# Mutating a nanobody against the S1 domain of NusA

The target is the S1 motif domain of the transcription termination/antitermination protein NusA from Mycoplasma pneumoniae.

Target sequence: GQVIEARVEDIDTNKDGGLKGYIVNLETTKGYMPKRELSKGEKLDIGKKYLFVIKEIQKQSSMWPITLSRS

Starting nanobody (VHH): QVQLQESGGGLVQAGGSLRLSCAASGRTFSLYPIGWFRQAPGKEREFVATVGRIGDYTVYADFVKGRFTLSRDNAKNMVYLQMNSLKPEDTAVYYCGARLPGKGGSLVRYPDYWGQGTQVTVSS

Folding the sequences together gives this model.
Amino acid sequence: GQVIEARVEDIDTNKDGGLKGYIVNLETTKGYMPKRELSKGEKLDIGKKYLFVIKEIQKQSSMWPITLSRS
Amino acid sequence: QVQLQESGGGLVQAGGSLRLSCAASGRTFSLYPIGWFRQAPGKEREFVATVGRIGDYTVYADFVKGRFTLSRDNAKNMVYLQMNSLKPEDTAVYYCGARLPGKGGSLVRYPDYWGQGTQVTVSS
């Protein structure tokens, strides 16, 4: 539930090239912002900072251990 | 194998517009997400915009600030970057890049194929 300001750095795509979500730089680790958590029509720009809500923190090793949402 | 060729670059005054095109050889063009990147002298190549293989999404770099519009026409094997409200800091060689199908993951950092580039020069 914590709010954090962080910069979008990349996109994640599936094997068919479809957009799955955004990779977010949290300085000490990476966050993952799934496409399904965006508002209808919302698009994020690479290199821009946004406010994110921390939804889940994985304790185990993960490529993107922090799951984010916009609201 | 994909070969990419950019066109549409040139000299333009600040505030002006240019339309860049990315053409691909072969019939596999519709299989690739396509991105635009740029490189100014002495700087690293940076991401500008990307469009999904069927035009289902577009993603832009923050510095674009709504000035550029990316589109694709798979019937013609073309991707277009409409650049409006150009600024001197937009001066760079612009490249299109393609990501191999089946890999997933980052397009922004890891295109597999590159064009030769087209020069855009924006005078103040």
């Amino acid at each position: 539930g914590q709010v954090i300001e962080a910069r979008v750095e990349d996109i994640d795509t599936n094997k068919d090239g479809g957009l799955k979500g955004y990779i977010v730089n949290l300085e000490t680790t990476k966050g993952y912002m799934p496409k399904r958590e965006l508002s209808k029509g919302e698009k994020l720009d690479i290199g821009k900072k946004y406010l994110f809500v921390i939804k889940e923190i994985q304790k185990q090793s993960s490529m993107w251990p922090i799951t984010l949402s916009r609201s | 194998q994909v070969q990419l060729q950019e066109s549409g670059g040139g000299l333009v005054q600040a505030g002006g517009s240019l339309r860049l095109s990315c053409a691909a050889s072969g019939r596999t063009f519709s299989l690739y997400p396509i991105g635009w990147f740029r490189q100014a002298p002495g700087k690293e190549r940076e991401f500008v915009a990307t469009v999904g293989r069927i035009g289902d999404y577009t993603v832009y770099a923050d510095f674009v600030k709504g000035r550029f519009t990316l589109s694709r026409d798979n019937a013609k094997n073309m991707v277009y970057l409409q650049m409006n409200s150009l600024k001197p800091e937009d001066t760079a060689v612009y490249y299109c890049g393609a990501r191999l199908p089946g890999k997933g993951g980052s397009l922004v950092r890891y295109p597999d194929y590159w064009g030769q580039g087209t020069q855009v020069t924006v005078s103040s």

The site comprised two stretches of the target. One ran from E9 to L19, with strand residues flanking a loop at K15 and D16. The other ran from a loop at K43, L44 and D45 into a strand at I46, G47 and K48. The starting nanobody met them with CDR2, CDR3 and framework residues F47, Y60 and D62.

Nothing here was measured: every structure and every effect on binding is a model's prediction. Residues are numbered sequentially along each chain, not by an antibody scheme. All mutations were in the nanobody, and each trial was built on and compared with the running best, initially the starting design.

## Trial 1: V108I

V108I, in CDR3, ranked about the same as the starting design and was not kept. Valine lay against target D10 and I46, and isoleucine did likewise. Both are branched and nonpolar, and the extra carbon apparently fitted without finding a new partner.

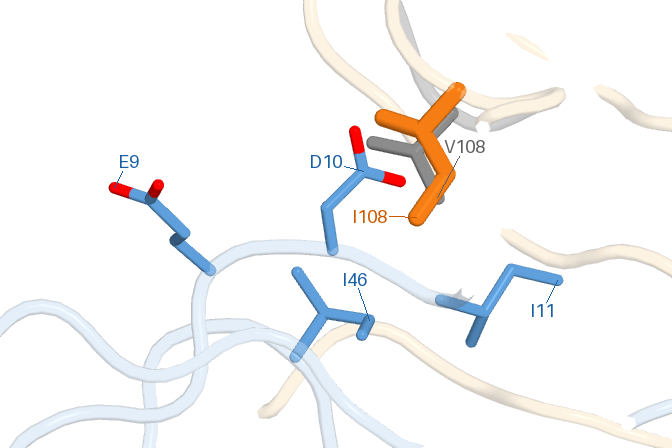
V108I beside target E9, D10, I11 and I46, with the old side chain in gray, the new one in orange and target residues in blue. Here and below, any dashes link polar atoms that lie close in one sampled model; only those that persist from model to model count as bonds in the text.

## Trial 2: Y57F

With Y57F, in CDR2, predicted affinity fell steeply. The tyrosine had hydrogen bonded to the backbone of target G17 while resting against G18 and L19. The variant could not be placed reliably on the target. Phenylalanine lacks only the hydroxyl, which suggests that this group's bond to the backbone helped anchor the nanobody.

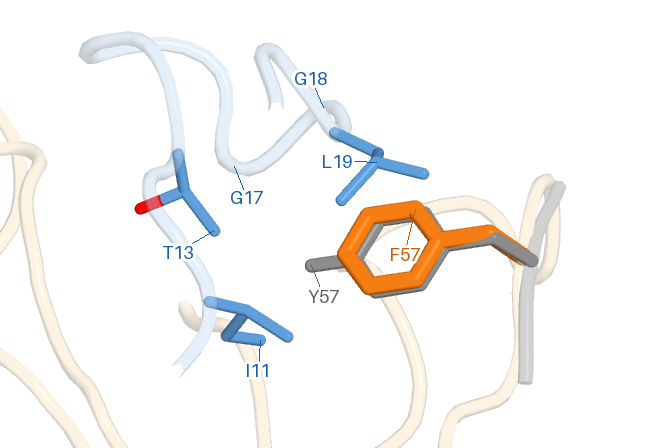
Y57F with target I11, T13, G17, G18 and L19.

## Trial 3: G102R, G105K, L107T and R109N

The CDR3 mutations G102R, G105K, L107T and R109N together ranked far worse. Nanobody G102 and G105 had made backbone hydrogen bonds with target K15 and T13, respectively. L107 had grazed target D10 and I11, and R109 had leaned on D10. No dependable binding geometry emerged. Long side chains in place of the glycines may have disturbed the close backbone approach, but no single mutation could be blamed.

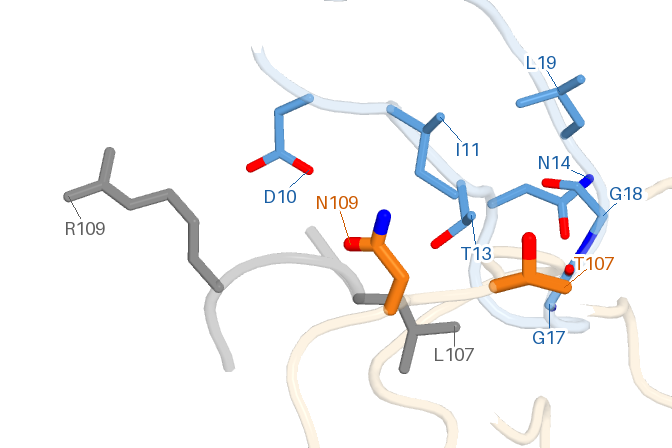
R109N and L107T laid onto the earlier pose, near target D10, I11, T13 and N14.

## Trial 4: G102S

G102S, in CDR3, underperformed badly in silico. The backbone hydrogen bond with target K15 disappeared, leaving the serine only brushing target N14, and nanobody R109 lost its contact with target D10. Glycine can adopt backbone angles that other residues resist, so even a small side chain may have reshaped the loop.

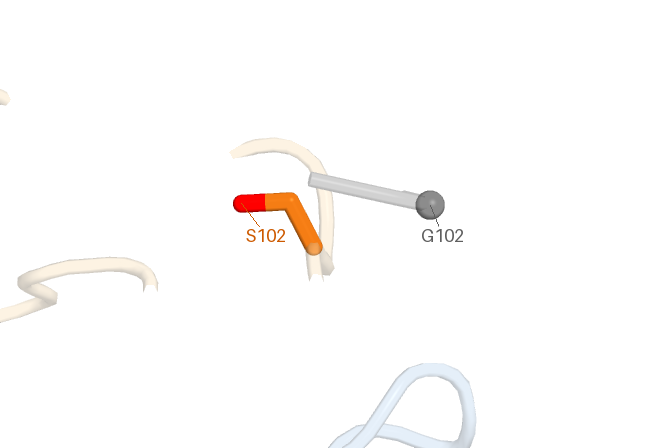
G102S, with the old binder laid onto the new pose and no target residue close enough to be drawn.

## Trial 5: R53K, Y57F, G105M and L107Y

Combining R53K and Y57F in CDR2 with G105M and L107Y in CDR3 gave a design that ranked much worse. Its placement was uncertain, so new contacts could not be read. Nanobody R53 and L107 had touched the target only lightly, whereas Y57 and G105 had hydrogen bonded to target G17 and T13. Y57F alone had caused a large drop, so the other mutations could not be judged.

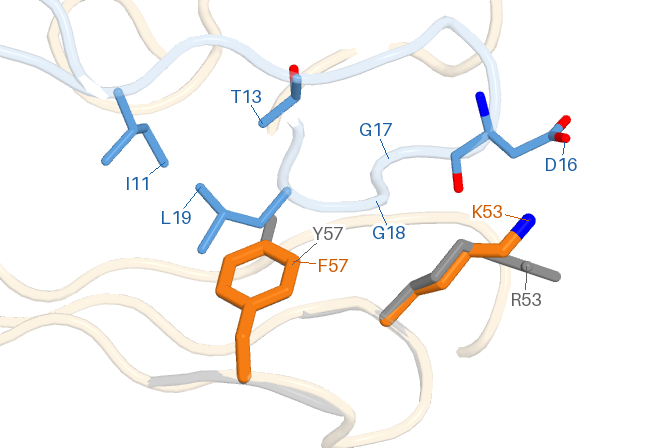
Y57F and R53K laid onto the earlier pose, with target D16, G17, G18 and L19.

## Trial 6: P101K

P101K, in CDR3, left predicted affinity essentially unchanged and was not carried forward. The proline had no stable partner on the target, and the lysine merely skimmed target K15. Nanobody R109 again lost its contact with target D10, this time with no net cost, suggesting that this contact mattered little.

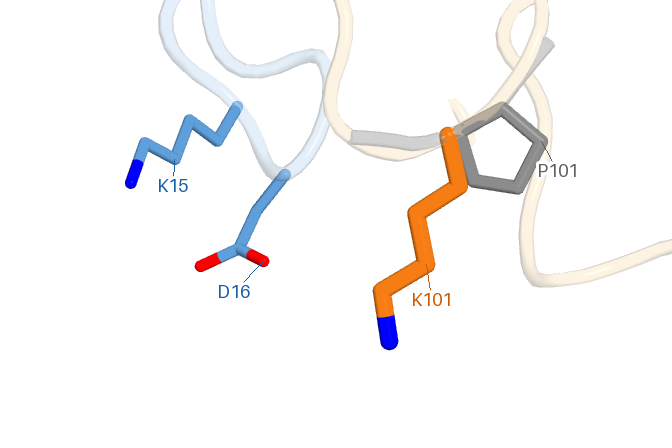
P101K near target K15 and D16.

## Trial 7: Y57V

Y57V ranked far below the running best, and the model found no convincing arrangement for the complex. Valine has neither a hydroxyl to bond with target G17 nor a ring to cover G18 and L19. It probably gave up both jobs the tyrosine had done.

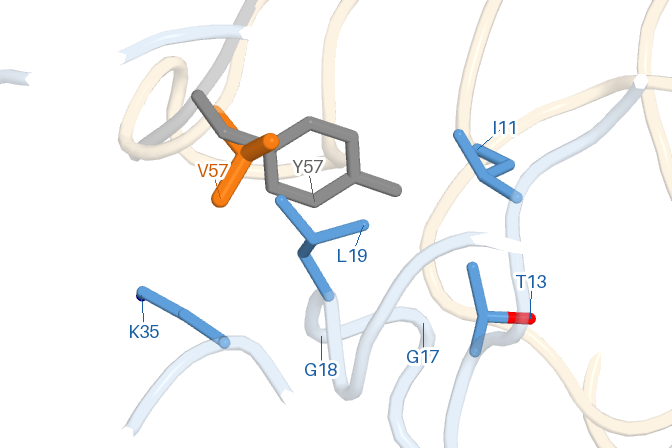
Y57V laid onto the earlier pose, with target I11, T13, G17, G18 and L19.

## Trial 8: Y57F, G102R, G104R and L107A

Predicted affinity dropped sharply when Y57F was joined by G102R, G104R and L107A in CDR3. Nanobody G104 had lightly touched target T13, N14 and K15, and L107 had grazed D10 and I11. The variant had no reliable pose. It altered both the tyrosine bonded to target G17 and the glycine bonded to K15, positions already sensitive to single changes.

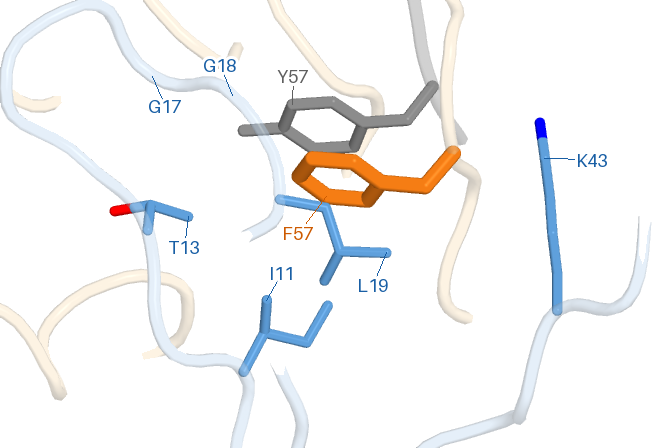
Y57F with target G17, G18, L19 and K43.

## Trial 9: T58W

T58W, in CDR2, underperformed by a wide margin in silico. Threonine had hydrogen bonded to target K43, whereas tryptophan simply lay against it. The new contact evidently did not compensate, perhaps because a small hydroxyl suits a lysine's charged tip better, or because the bulky ring was hard to accommodate.

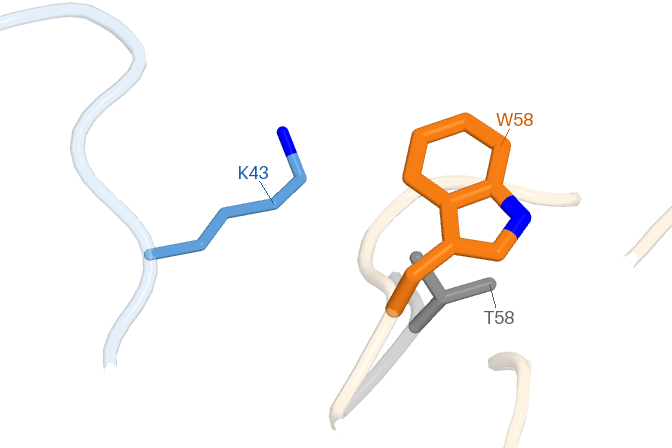
T58W beside target K43.

## Trial 10: T58Q, G102D, G104S and S106A

A variant carrying T58Q in CDR2 and G102D, G104S and S106A in CDR3 ranked far worse, and its position on the target was unresolved. Alanine could not reproduce the hydrogen bond from nanobody S106 to target D10. The residues that had bonded to target K43 and K15 changed too, so the cost of each mutation remained unknown.

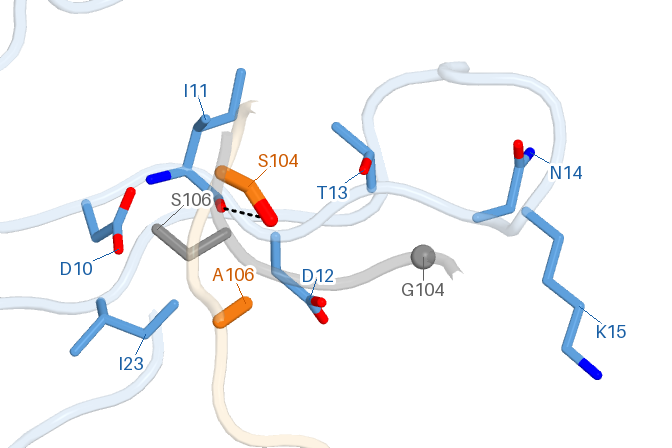
S106A and G104S with target D10, T13, N14 and K15.

## Trial 11: P33A

P33A, in CDR1, brought a large fall in predicted affinity. The proline had only just reached target G17, and with alanine the model could not settle on a pose. So faint a contact hardly explains the loss. The smaller side chain may have left a gap or supported the neighboring loops less well.

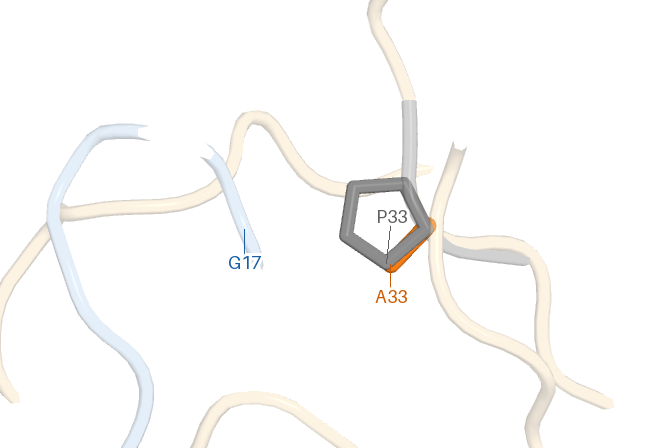
P33A laid onto the earlier pose, near target G17.

## Trial 12: P33L

P33L outperformed the starting design in silico and became the running best. Leucine sat firmly against target G17, where proline had made only glancing contact, and nanobody P101 now settled against D16 and G17. Meanwhile, nanobody G105 lost its backbone-to-backbone bond with target T13, G102 slipped to light contact with N14 and K15, and R109 left D10.

A target glycine leaves its backbone exposed, and a longer nonpolar side chain can cover that surface. Better filling of this space would explain both the gain with leucine and the loss with alanine.

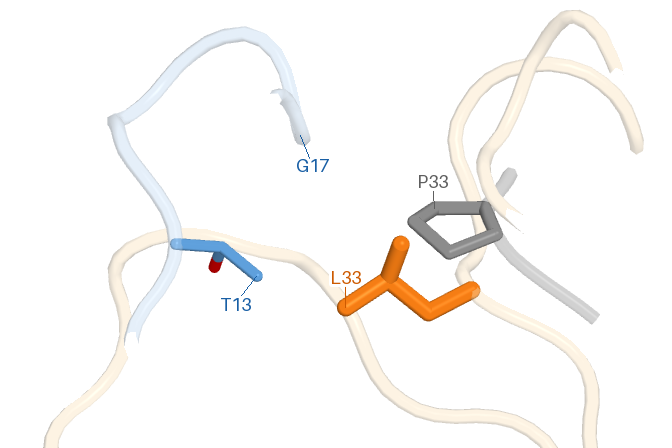
P33L with target T13 and G17.

## Trial 13: G102T

On the new running best, G102T ranked much worse. The glycine had been brushing target N14 and K15, and threonine brushed T13 and N14 instead. Nanobody V108 gained a hydrogen bond from its backbone to target D10, which did not rescue the design. These contacts do not explain the drop. As with serine, the likelier cause was a loop that needed glycine's flexibility or small size.

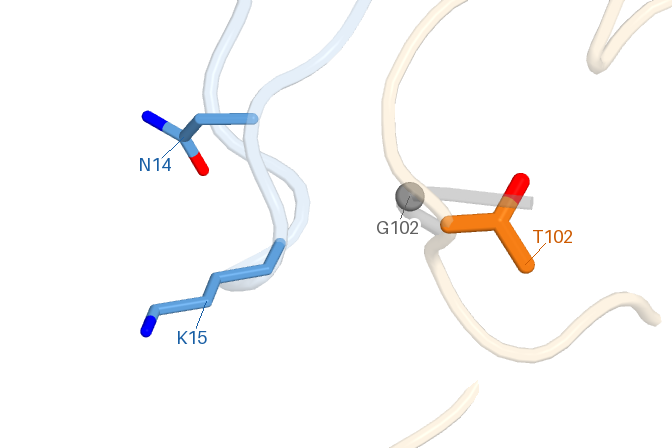
G102T near target N14 and K15.

## Trial 14: P101A, K103R, G104S and R109K

With P101A, K103R, G104S and R109K, all in CDR3, predicted affinity rose, and the set joined P33L in the running best. Alanine at 101 touched target K15, D16 and G17 more lightly than proline had. Positions 103, 104 and 109 had no lasting target contact before or after.

The gain at the interface came at the unchanged nanobody G102, which recovered its backbone hydrogen bond with target K15. The mutations may have let the loop adopt a more suitable shape, but the credit belongs to the set, since none was tested alone.

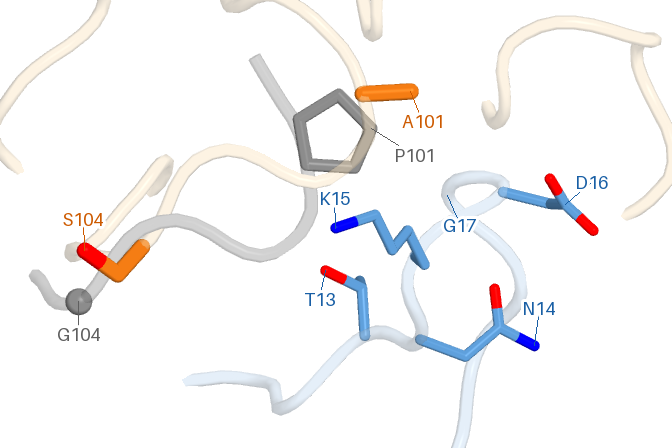
P101A and G104S with target T13, N14, K15, D16 and G17.

## Trial 15: V108I

Tried in this altered CDR3, V108I ranked level with the running best, so valine stayed. Either side chain rested against target D10 and I46. Matching results in two backgrounds suggested that the position had room for an extra carbon but gained nothing from it.

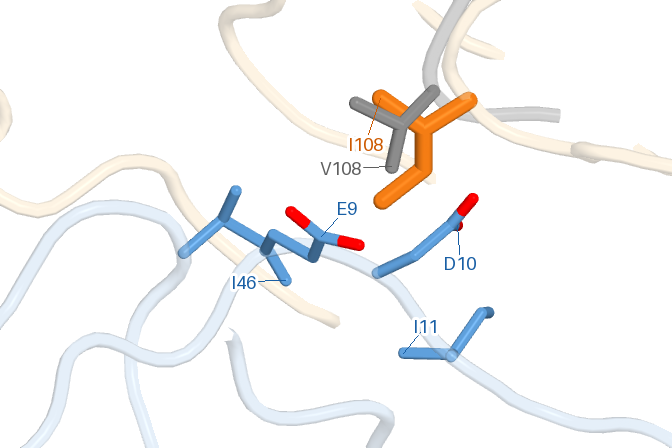
V108I among target E9, D10, I11 and I46.

## Trial 16: L33Y, V59T, L107Q and V108T

L33Y in CDR1, V59T in CDR2, and L107Q and V108T in CDR3 together underperformed severely in silico, yielding no trustworthy pose. Nanobody L33 had covered target G17, V59 had nestled against I11 and I46, and V108 had met D10 and I46. L107 had no persistent contact. The threonines may have put hydroxyls against a nonpolar patch, or the tyrosine may have been too large, but this trial could not separate those explanations.

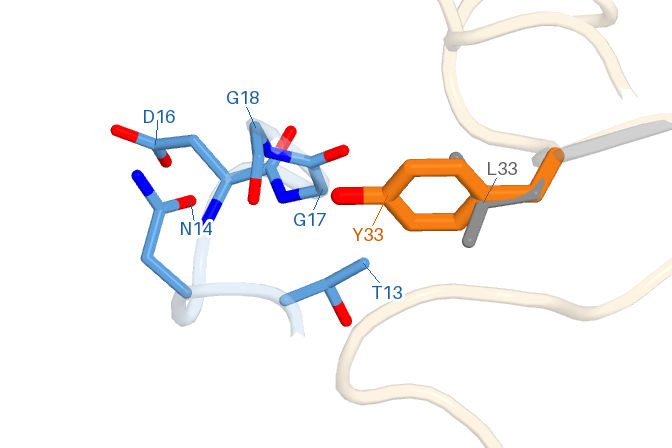
L33Y laid onto the earlier pose, with target T13, N14, D16, G17 and G18.

## Trial 17: V59S

V59S, in CDR2, sent predicted affinity far down, and the complex could no longer be modelled with confidence. Valine had fitted against target I11 and I46, bridging the two stretches of the site. Serine is smaller and polar, so it probably left that hydrophobic patch poorly covered.

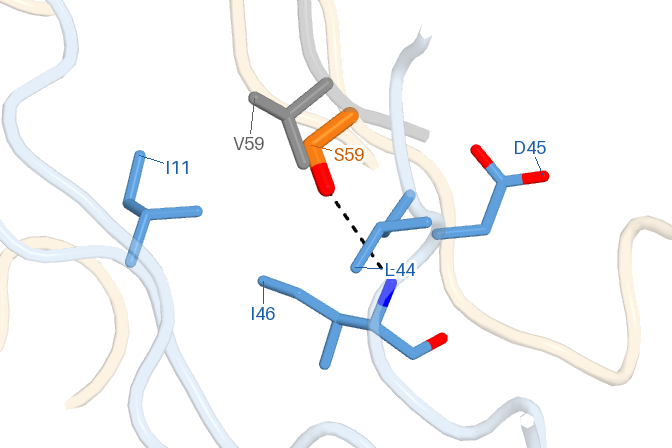
V59S with target I11, L44, D45 and I46.

## Trial 18: Y57L

Y57L ranked far worse than the running best, with no well-defined placement. Leucine could in principle offer nonpolar surface to target G18 and L19, but its side chain cannot hydrogen bond to G17. Phenylalanine and valine shared that limitation, strengthening the inference that the hydroxyl mattered.

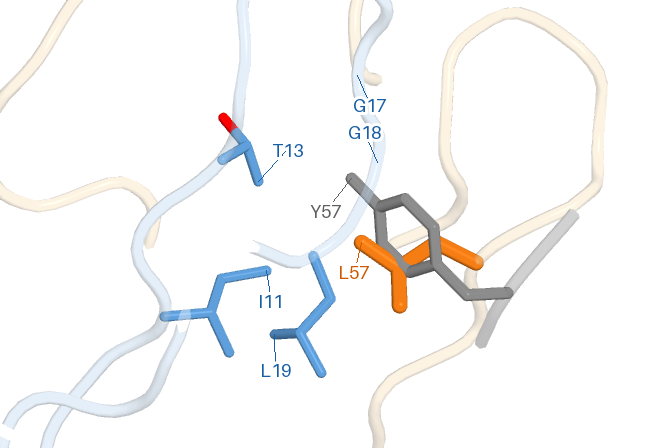
Y57L with target I11, T13, G17, G18 and L19.

## Trial 19: Y57F, L100D, G102P and V108I

Y57F combined with L100D, G102P and V108I in CDR3 lowered predicted affinity greatly. The pose was again uncertain. The variant lacked the hydroxyl that had bonded to target G17 and put rigid proline where glycine had paired with K15, and either change might have sufficed. Nanobody L100 had made no consistent target contact, and V108I alone had been neutral.

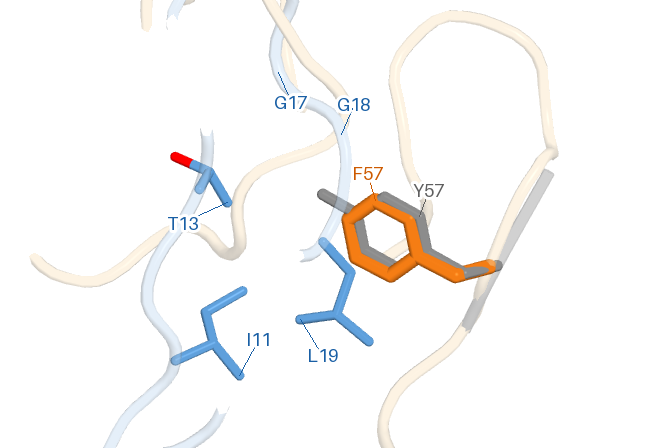
Y57F laid onto the earlier pose, with target I11, T13, G17, G18 and L19.

## The final design

The overall best came from trial 14 and carried P33L, P101A, K103R, G104S and R109K. It ranked far better than the starting nanobody, and its interface was predicted with confidence.

Final sequence: QVQLQESGGGLVQAGGSLRLSCAASGRTFSLYLIGWFRQAPGKEREFVATVGRIGDYTVYADFVKGRFTLSRDNAKNMVYLQMNSLKPEDTAVYYCGARLAGRSGSLVKYPDYWGQGTQVTVSS

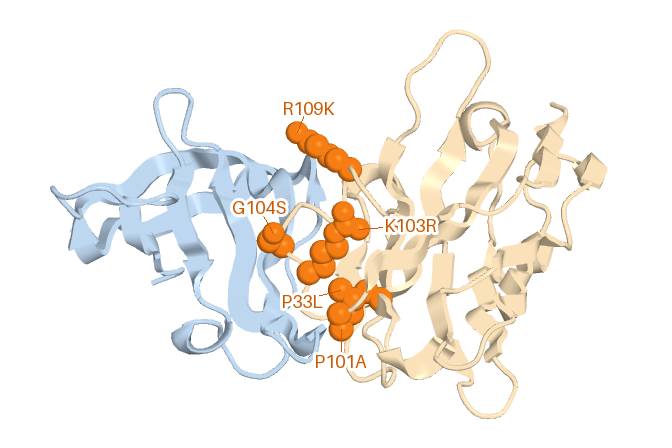
The whole final complex, with the target in pale blue, the nanobody in pale orange and the side chains that differ from the start as orange spheres.

## What this target wants from a binder

Around target G17, the predictions favored tyrosine at nanobody position 57, bonding to the G17 backbone and covering G18 and L19, with leucine at 33 filling the space alongside. Nanobody R53 added a hydrogen bond to the backbone of target D16 in the final model.

At target I11 and I46, they favored branched nonpolar side chains: valine at nanobody 59, and valine or isoleucine at 108. Framework F47 also lay against target I46, while Y60 and D62 formed backbone hydrogen bonds with it. D62 also met target G47 and K48, although it sat near the like-charged D45. These framework positions were never varied.

In CDR3, the predictions favored glycine at 102, in a loop that let its backbone pair with target K15. Nanobody S106 kept its hydrogen bond to target D10, though it was never tested alone.

The changes they disfavored were removing the hydroxyl at nanobody 57, adding even a small side chain at 102, shrinking 33 to alanine, putting polar serine at 59 and placing bulky tryptophan at 58.